The target was ribosomal protein L23a from Boreoeutheria, possibly a single domain of it, and the binder was a nanobody (VHH). Residues are numbered sequentially along each chain, not by an antibody scheme.

Target sequence: MKKIEDNNTLVFIVEVKANKHQIKQAVKKLYDIDVAKVNTLIRPDGEKKAYVRLTPDYDALDVANKIGII

Starting design: QVQLVESGGGVVQPGRSLRLSCAASGSISSFKVLGWYRQAPGKQRELVASIATAVGITNYADSVKGRFTISRDNSKNTMYLQMNSLKPEDTAVYYCYASLNGRPLVSPDDPDAYWGQGTQVTVSS

Predicted structure:
């Protein structure tokens, strides 16, 4: 599954109960980065994906390598 | 007041698997971050894996990516570290930790962190 999308965006699998605000705050705290926007979707199999767009100060590929999601 | 107890360590051959468990005396859902650190002799304690409990996001050290998996079972107040394809370099004392403040890179000095006693994992021929 792709962990990075276009537009400086990281992709996470999260718990269904997690809302966008919780995800934004968790990502900021967990990785010490700034988040521009969070979008979520729930797949037909019940998994929730979070698309976390970073601010221009952060490069998604660099962050993904540092935090070990790729 | 919260106690963490690791189990599942042992001596194994390279390429084998182990699963570590960390049982908590209280609800693990009250912690913001759960995780595993390890310390080899003469080295600094290093993060192995962590999970942000509110959202289920995981983080792994580069040296273990693709081989180790952190998970949890809230109904048993237990978190796990599945360690596959073990290497001699994975030999260390493994500590579970839990943090109330949401910081995944918790130092031993963090007053909001709780640590287990450690379990030895030895990978040797």
């Amino acid at each position: 599954m792709k962990k990075i999308e276009d537009n400086n965006t990281l992709v996470f699998i999260v718990e269904v109960k997690a809302n966008k605000h919780q995800i934004k705050q968790a990502v900021k705290k967990l990785y010490d980065i700034d988040v521009a926007k969070v979008n979520t979707l729930i797949r037909p199999d019940g998994e929730k994906k979070a698309y976390v767009r970073l601010t221009p100060d952060y490069d998604a590929l660099d962050v993904a390598n540092k935090i070990g999601i790729i | 007041q919260v106690q963490l107890v690791e189990s599942g360590g042992g001596v194994v051959q390279p390429g084998r698997s182990l699963r570590l468990s960390c049982a908590a005396s209280g609800s693990i859902s009250s912690f913001k971050v759960l995780g595993w650190y390890r310390q080899a002799p003469g080295k600094q304690r290093e993060l192995v894996a962590s999970i942000a409990t509110a959202v289920g996001i995981t983080n792994y050290a580069d040296s273990v990516k693709g081989r180790f998996t952190i998970s949890r079972d809230n109904s048993k107040n237990t978190m796990y570290l599945q360690m596959n394809s073990l290497k001699p370099e994975d030999t260390a004392v493994y500590y579970c930790y839990a943090s109330l403040n949401g910081r995944p890179l918790v130092s031993p000095d963090d007053p909001d962190a709780y640590w287990g006693q450690g379990t030895q994992v030895t990978v040797s021929s």

The starting design sat on the target mainly through CDR2. Binder V55 formed a backbone-to-backbone hydrogen bond with target E15 and nestled against A18 and the helical residues Q22, I23 and A26. Binder I57 lay across target F12, V14, L30 and Y31. Binder T58 hydrogen-bonded through its backbone to target Y31, which also met binder N59. From the framework, R72 made a salt bridge with target E15 and K65 rested against target G68, while P104 in CDR3 contacted target L30.

All structures and binding outcomes described here were computed, not measured. Each mutant was made from, and compared with, the best design up to that point, called the working design. Mutations always refer to the binder.

## Mutant 1: G102L

G102L, in CDR3, was predicted to be beneficial. Glycine had only grazed target K29 and L30, whereas leucine settled against both and reached A26. These helical residues offer a nonpolar surface, including the hydrocarbon stem of the lysine, which the added side chain probably helped to bury. This mutant became the working design.

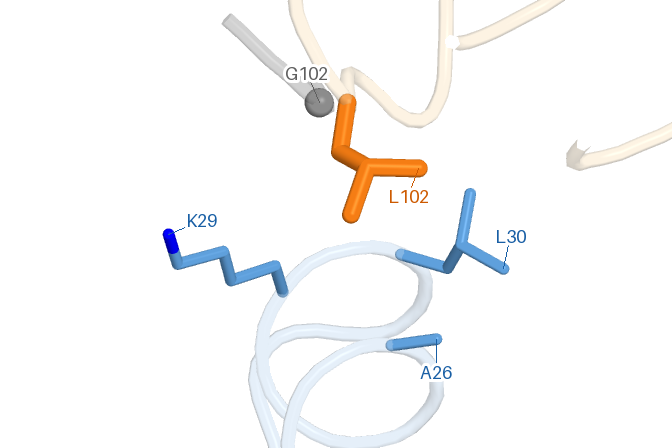
G102L beside A26, K29 and L30, with the old side chain in gray, the new one in orange and target residues in blue. Each close-up shows one of several predicted models, with close polar atoms joined by dashes; the text goes by what most predictions agree on, which may be fewer bonds.

## Mutant 2: P104I

The CDR3 mutation P104I was predicted to be neutral. Proline had contacted target L30, and isoleucine reached Y31 as well. Touching another residue was evidently not enough in itself, and the mutation was not kept.

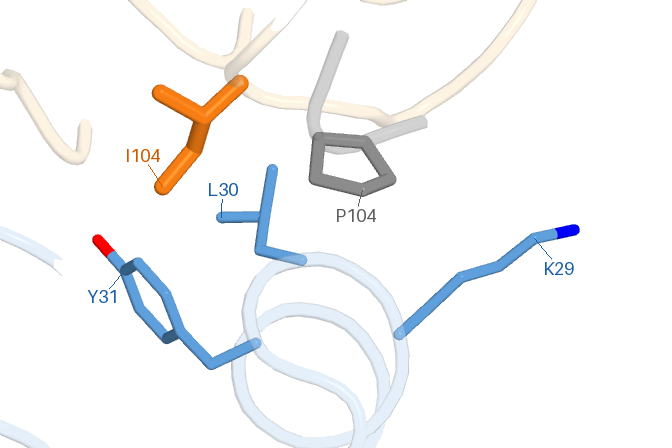
P104I with target K29, L30 and Y31.

## Mutant 3: A52D

With A52D in CDR2, the nanobody was expected to be a weaker binder. Alanine had just brushed target L30. Aspartate pressed against it, and binder I57 lost its contact with target V14. A carboxylate beside a leucine probably gives up water without gaining a polar partner. A52 was retained.

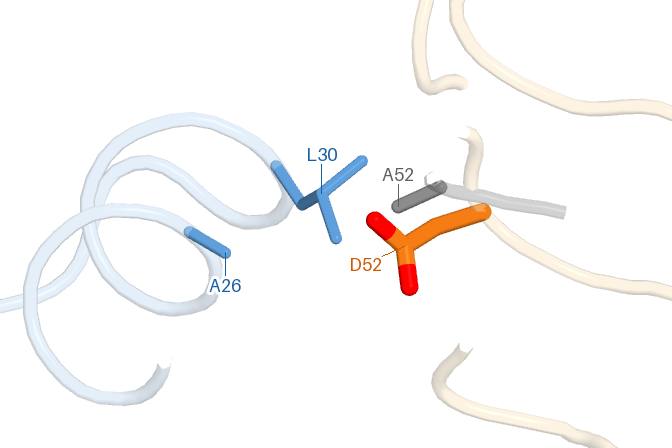
A52D near target A26 and L30.

## Mutant 4: G56L/L105F

G56L/L105F was predicted to be strongly deleterious. In the working design, G56 of CDR2 lightly touched target I13 and E15, and L105 of CDR3 had no consistent partner. The mutant could not be placed reliably on the target, so its contacts offered no explanation. This pair alone could not show which mutation was responsible, and both were discarded.

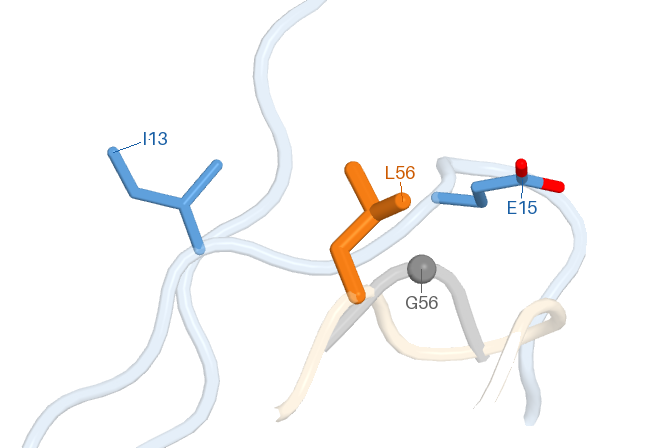
G56L with target I13 and E15.

## Mutant 5: L105K

L105K left predicted binding essentially unchanged. Neither leucine nor lysine held a lasting contact with the target, which may explain why a positive charge could replace a hydrophobic group here. The working design stayed as it was.

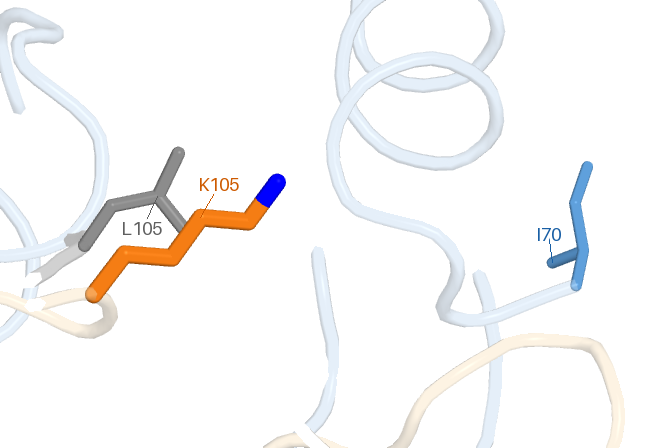
L105K with target I70.

## Mutant 6: L102F/L105I

The CDR3 pair L102F/L105I was predicted to be neutral. Phenylalanine covered the same target residues as leucine at 102, namely A26, K29 and L30, and position 105 remained disengaged. The helical patch appeared to accept either large hydrophobic side chain, with no evident reward for the ring. Neither mutation was adopted.

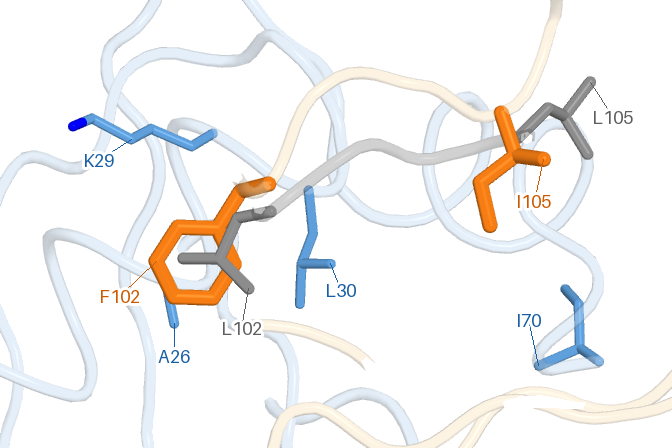
L102F/L105I with target A26, K29, L30 and I70.

## Mutant 7: L105F

On its own, L105F was expected to make neither a stronger nor a weaker binder, and it was not kept. Like leucine, phenylalanine found no regular partner on the target. This result pointed to G56L as the likely source of the large loss in mutant 4.

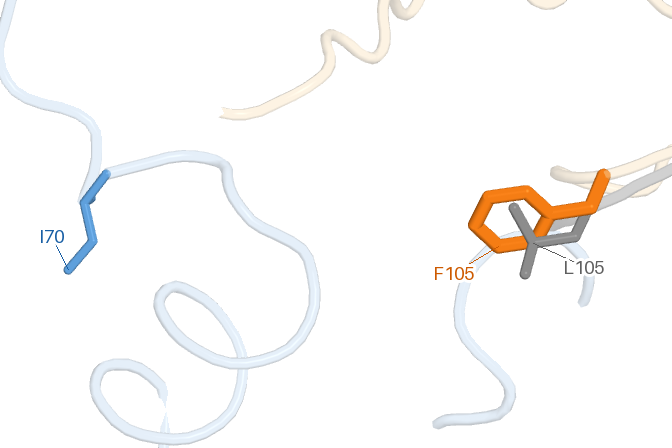
L105F with target I70.

## Mutant 8: R103N

R103N, in CDR3, was predicted to be deleterious. Arginine had made only marginal contact with target L30, and asparagine made none that persisted. So small a difference hardly explained the outcome, although arginine may have influenced the loop's shape or charge. R103 was retained.

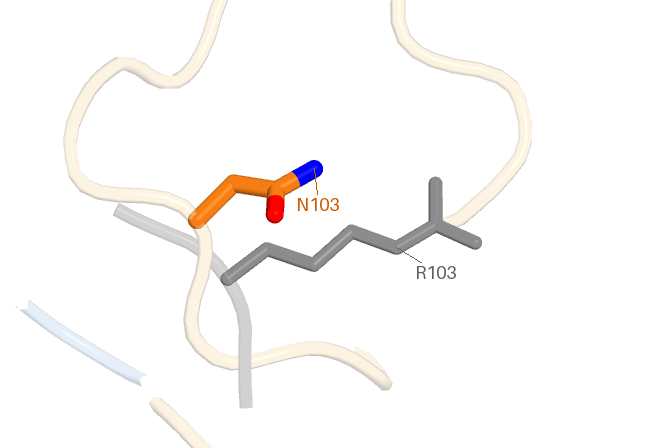
R103N, with no target residue close enough to be drawn.

## Mutant 9: V55G

The CDR2 mutant V55G was expected to be a weaker binder. Valine had fitted against target A18, Q22, I23 and A26, whereas glycine only skimmed these and V14. The pose shifted, and the backbone hydrogen bond with target E15 passed to binder G56. Binder I51 also gained contact with target E15, and binder I57 with target A26. These gains apparently did not replace the surface buried by valine, which was retained.

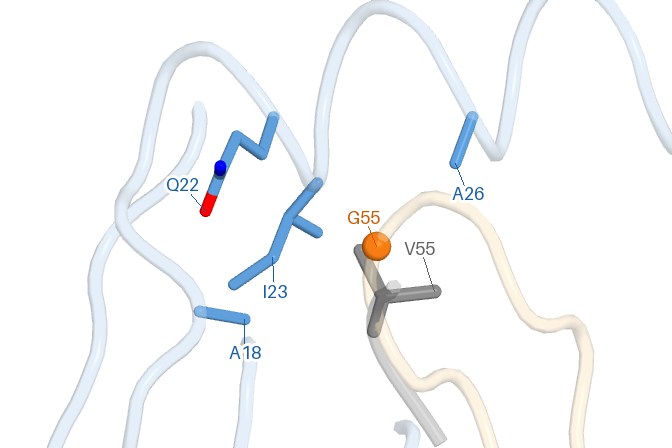
V55G with target A18, Q22, I23 and A26.

## Mutant 10: G56Y/T58M

For G56Y/T58M, both in CDR2, the predicted effect was neutral. G56 had made only light contacts, and T58 by then merely brushed target Y31. In the mutant's different pose, Y56 formed a backbone hydrogen bond with target E15 and lay against E15, A18 and Q22. M58 paired its backbone with that of target I13 and contacted I13, V14 and E15. A large residue could therefore occupy position 56, at least with M58 and a new pose, but this brought no advantage and was not adopted.

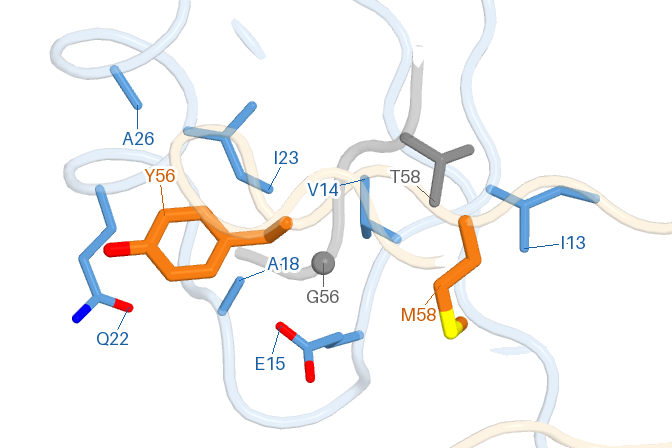
G56Y/T58M with target I13, V14, E15, A18, Q22, I23 and A26.

## Mutant 11: A52D/L102G

A52D/L102G was predicted to be deleterious and was set aside. Aspartate again pressed against target L30. Glycine at 102 gave up the leucine's hold on target A26, K29 and L30, only grazing L30 and Y31 as the pose shifted. Both mutations probably contributed, given mutants 1 and 3.

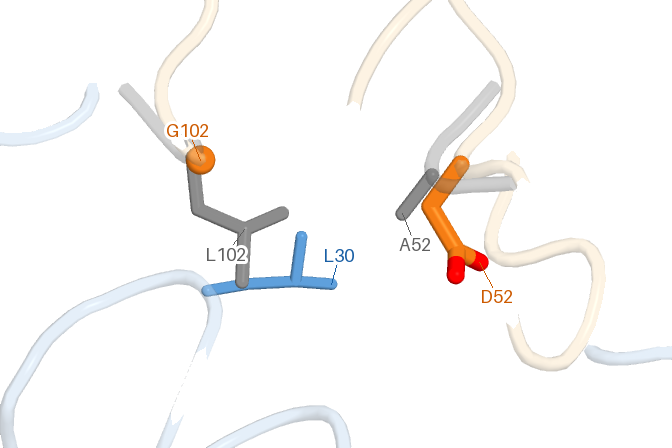
A52D/L102G near target L30, with the old binder laid onto the new pose.

## Mutant 12: A54L/N59I

A weaker binder was expected from the CDR2 pair A54L/N59I. A54 had lightly touched target A18, and leucine instead leaned on Q22. N59 had been at the fringe of target Y31 and I67, and isoleucine sat against L30 and Y31. Binder I57 and T58 regained their starting interactions with target Y31, and binder L102 reached target Q25. These added contacts did not explain the loss, which could not be assigned to either mutation. Neither was kept.

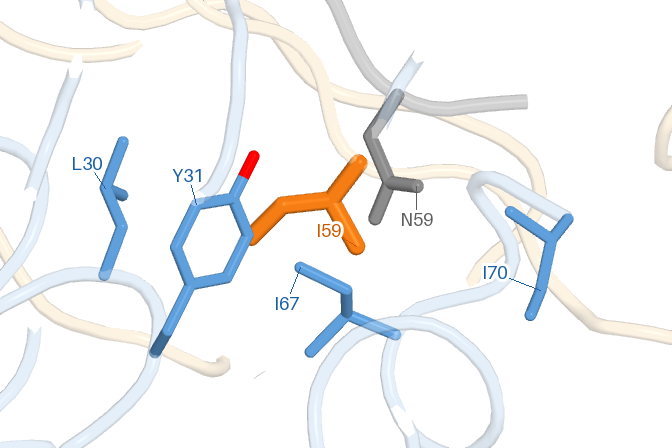
N59I with target L30, Y31, I67 and I70.

## Mutant 13: T58I/L102S

T58I/L102S was predicted to be deleterious. The small, polar serine retained only target L30 of the leucine's three partners. In a shifted pose, position 58 left target Y31 for side-chain contact and a backbone hydrogen bond with I13. Binder Y60 also met target I13, and binder K65 met target M1. The backbone bond to target E15 moved from binder V55 to G56, and binder I57 lost target V14. Reduced coverage of the helix was a plausible cause, but neither mutation was tested alone. Both were dropped.

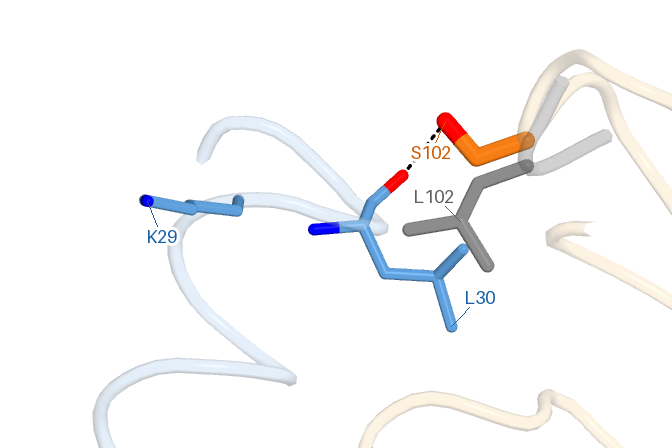
L102S near target K29 and L30, with the old binder laid onto the new pose.

## Mutant 14: G56E

G56E was expected to give a much weaker binder. No dependable pose emerged, so the new contacts were unknown. Glycine had sat close to target I13 and E15, where glutamate might be repelled by the like charge of E15. Since the uncharged leucine had also accompanied a large loss, crowding or altered backbone geometry in the working pose seemed a more general explanation. Tyrosine had been accommodated only in another pose. G56 was retained.

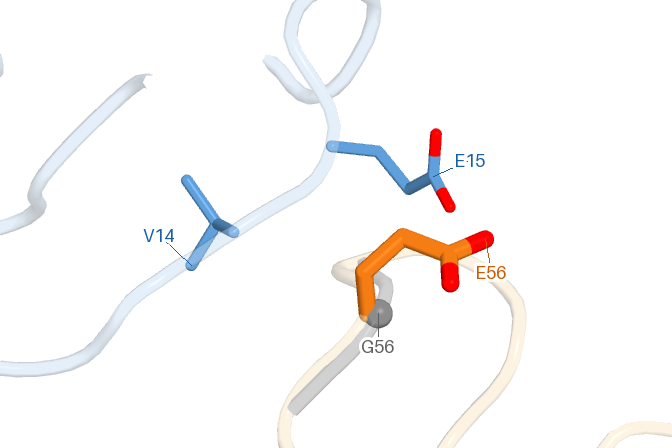
G56E near target V14 and E15, with the variant laid onto the earlier design's pose.

## Mutant 15: P104F

P104F was predicted to be strongly beneficial. Where proline had contacted target L30 alone, phenylalanine lay against both L30 and Y31. Isoleucine had reached the same pair without benefit, so neither hydrophobicity nor removal of proline seemed sufficient. The broad aromatic ring probably fitted the leucine and tyrosine better. This mutant became the working design.

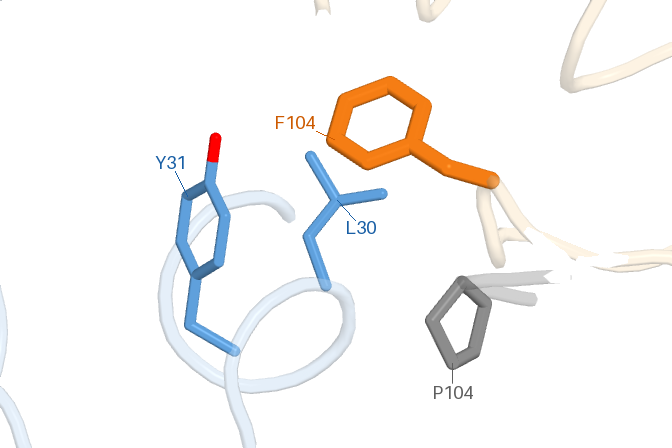
P104F near target L30 and Y31, with the old binder laid onto the new pose.

## Mutant 16: A54I/L105F

The A54I/L105F mutant was expected to be a stronger binder. Alanine had skimmed target E15, A18 and Q22, whereas isoleucine rested firmly on Q22, perhaps against its hydrocarbon portion. F105 still had no consistent partner and had been neutral in an earlier background, making A54I the likelier contributor, although it was not tested alone. Leucine at 54 had also reached Q22 in the unfavorable mutant 12, so that contact was no guarantee of a gain. Both mutations entered the working design.

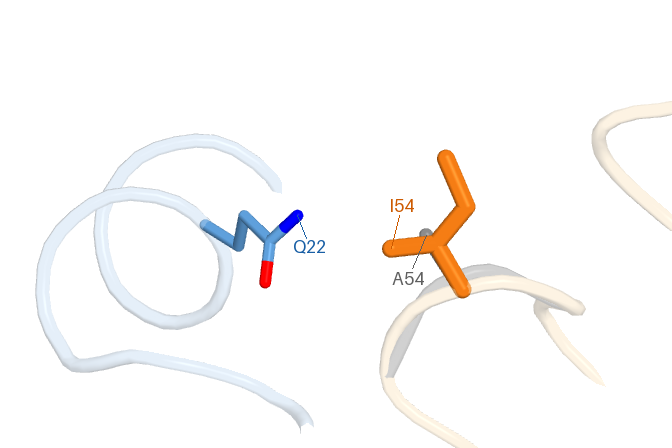
A54I with target Q22.

## Mutant 17: L102G

Reverting position 102 with L102G was predicted to be strongly deleterious. Glycine formed a backbone hydrogen bond with target L30, and binder A52 gained contact with that residue, but the leucine's coverage of target A26, K29 and L30 was lost. The hydrophobic side chain thus appeared important even with F104 present, and it was retained.

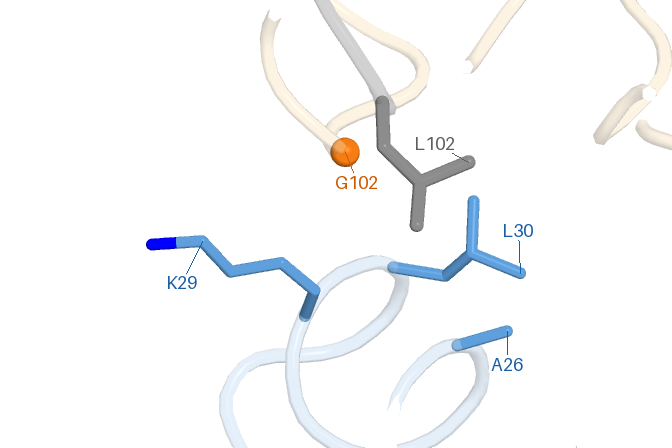
L102G with target A26, K29 and L30.

## Mutant 18: N101R

N101R, in CDR3, was predicted to be neutral. Neither asparagine nor arginine engaged the target consistently, so the added charge seemed to have no partner. The mutation was not kept.

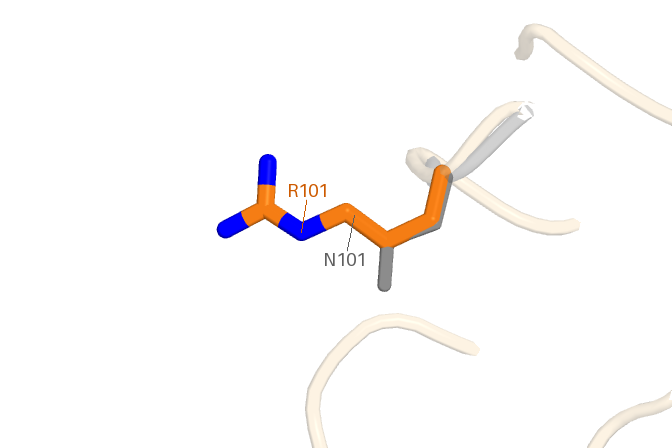
N101R, with no target residue close enough to be drawn.

## The final design and what the target favored

The best design was mutant 16, carrying A54I/G102L/P104F/L105F. Its interface was modelled with confidence, and it was expected to be a much stronger binder than the starting design.

Final design: QVQLVESGGGVVQPGRSLRLSCAASGSISSFKVLGWYRQAPGKQRELVASIATIVGITNYADSVKGRFTISRDNSKNTMYLQMNSLKPEDTAVYYCYASLNLRFFVSPDDPDAYWGQGTQVTVSS

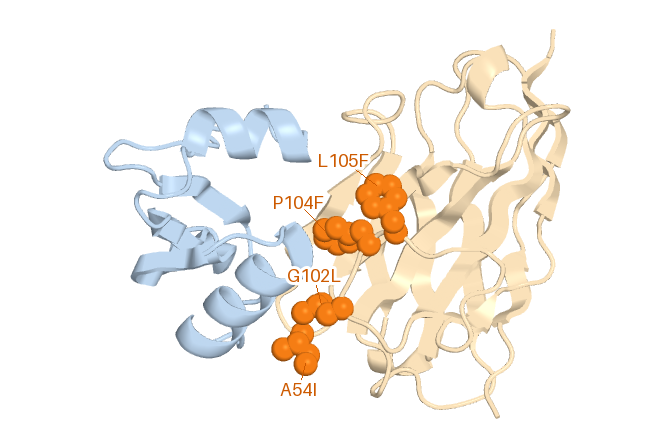
The whole final complex, with the target in pale blue, the binder in pale orange and side chains that differ from the start as orange spheres.

The predictions favored hydrophobic coverage of the target's helical face from both CDR2 and CDR3. In CDR3, this meant a large nonpolar side chain at 102, leucine or probably phenylalanine, over target A26, K29 and L30, and an aromatic ring at 104 against target L30 and Y31. In CDR2, V55 filled the site formed by target A18, Q22, I23 and A26, I57 covered target F12, V14 and L30, and isoleucine at 54 probably helped at target Q22.

The modelled polar anchors were the V55 backbone bond and R72 salt bridge to target E15, and a hydrogen bond from binder K65 to the backbone of target G68. I57, K65 and R72 were never mutated, so their importance was inferred from contacts alone.

The predictions argued against glycine at 55 or 102, aspartate at 52 beside target L30, and asparagine in place of R103. Glycine was the safest choice at 56, while positions 101 and 105 appeared indifferent to the substitutions tried. Overall, the predictions favored well-fitting nonpolar side chains around target A26, L30 and Y31 over simply adding contacts.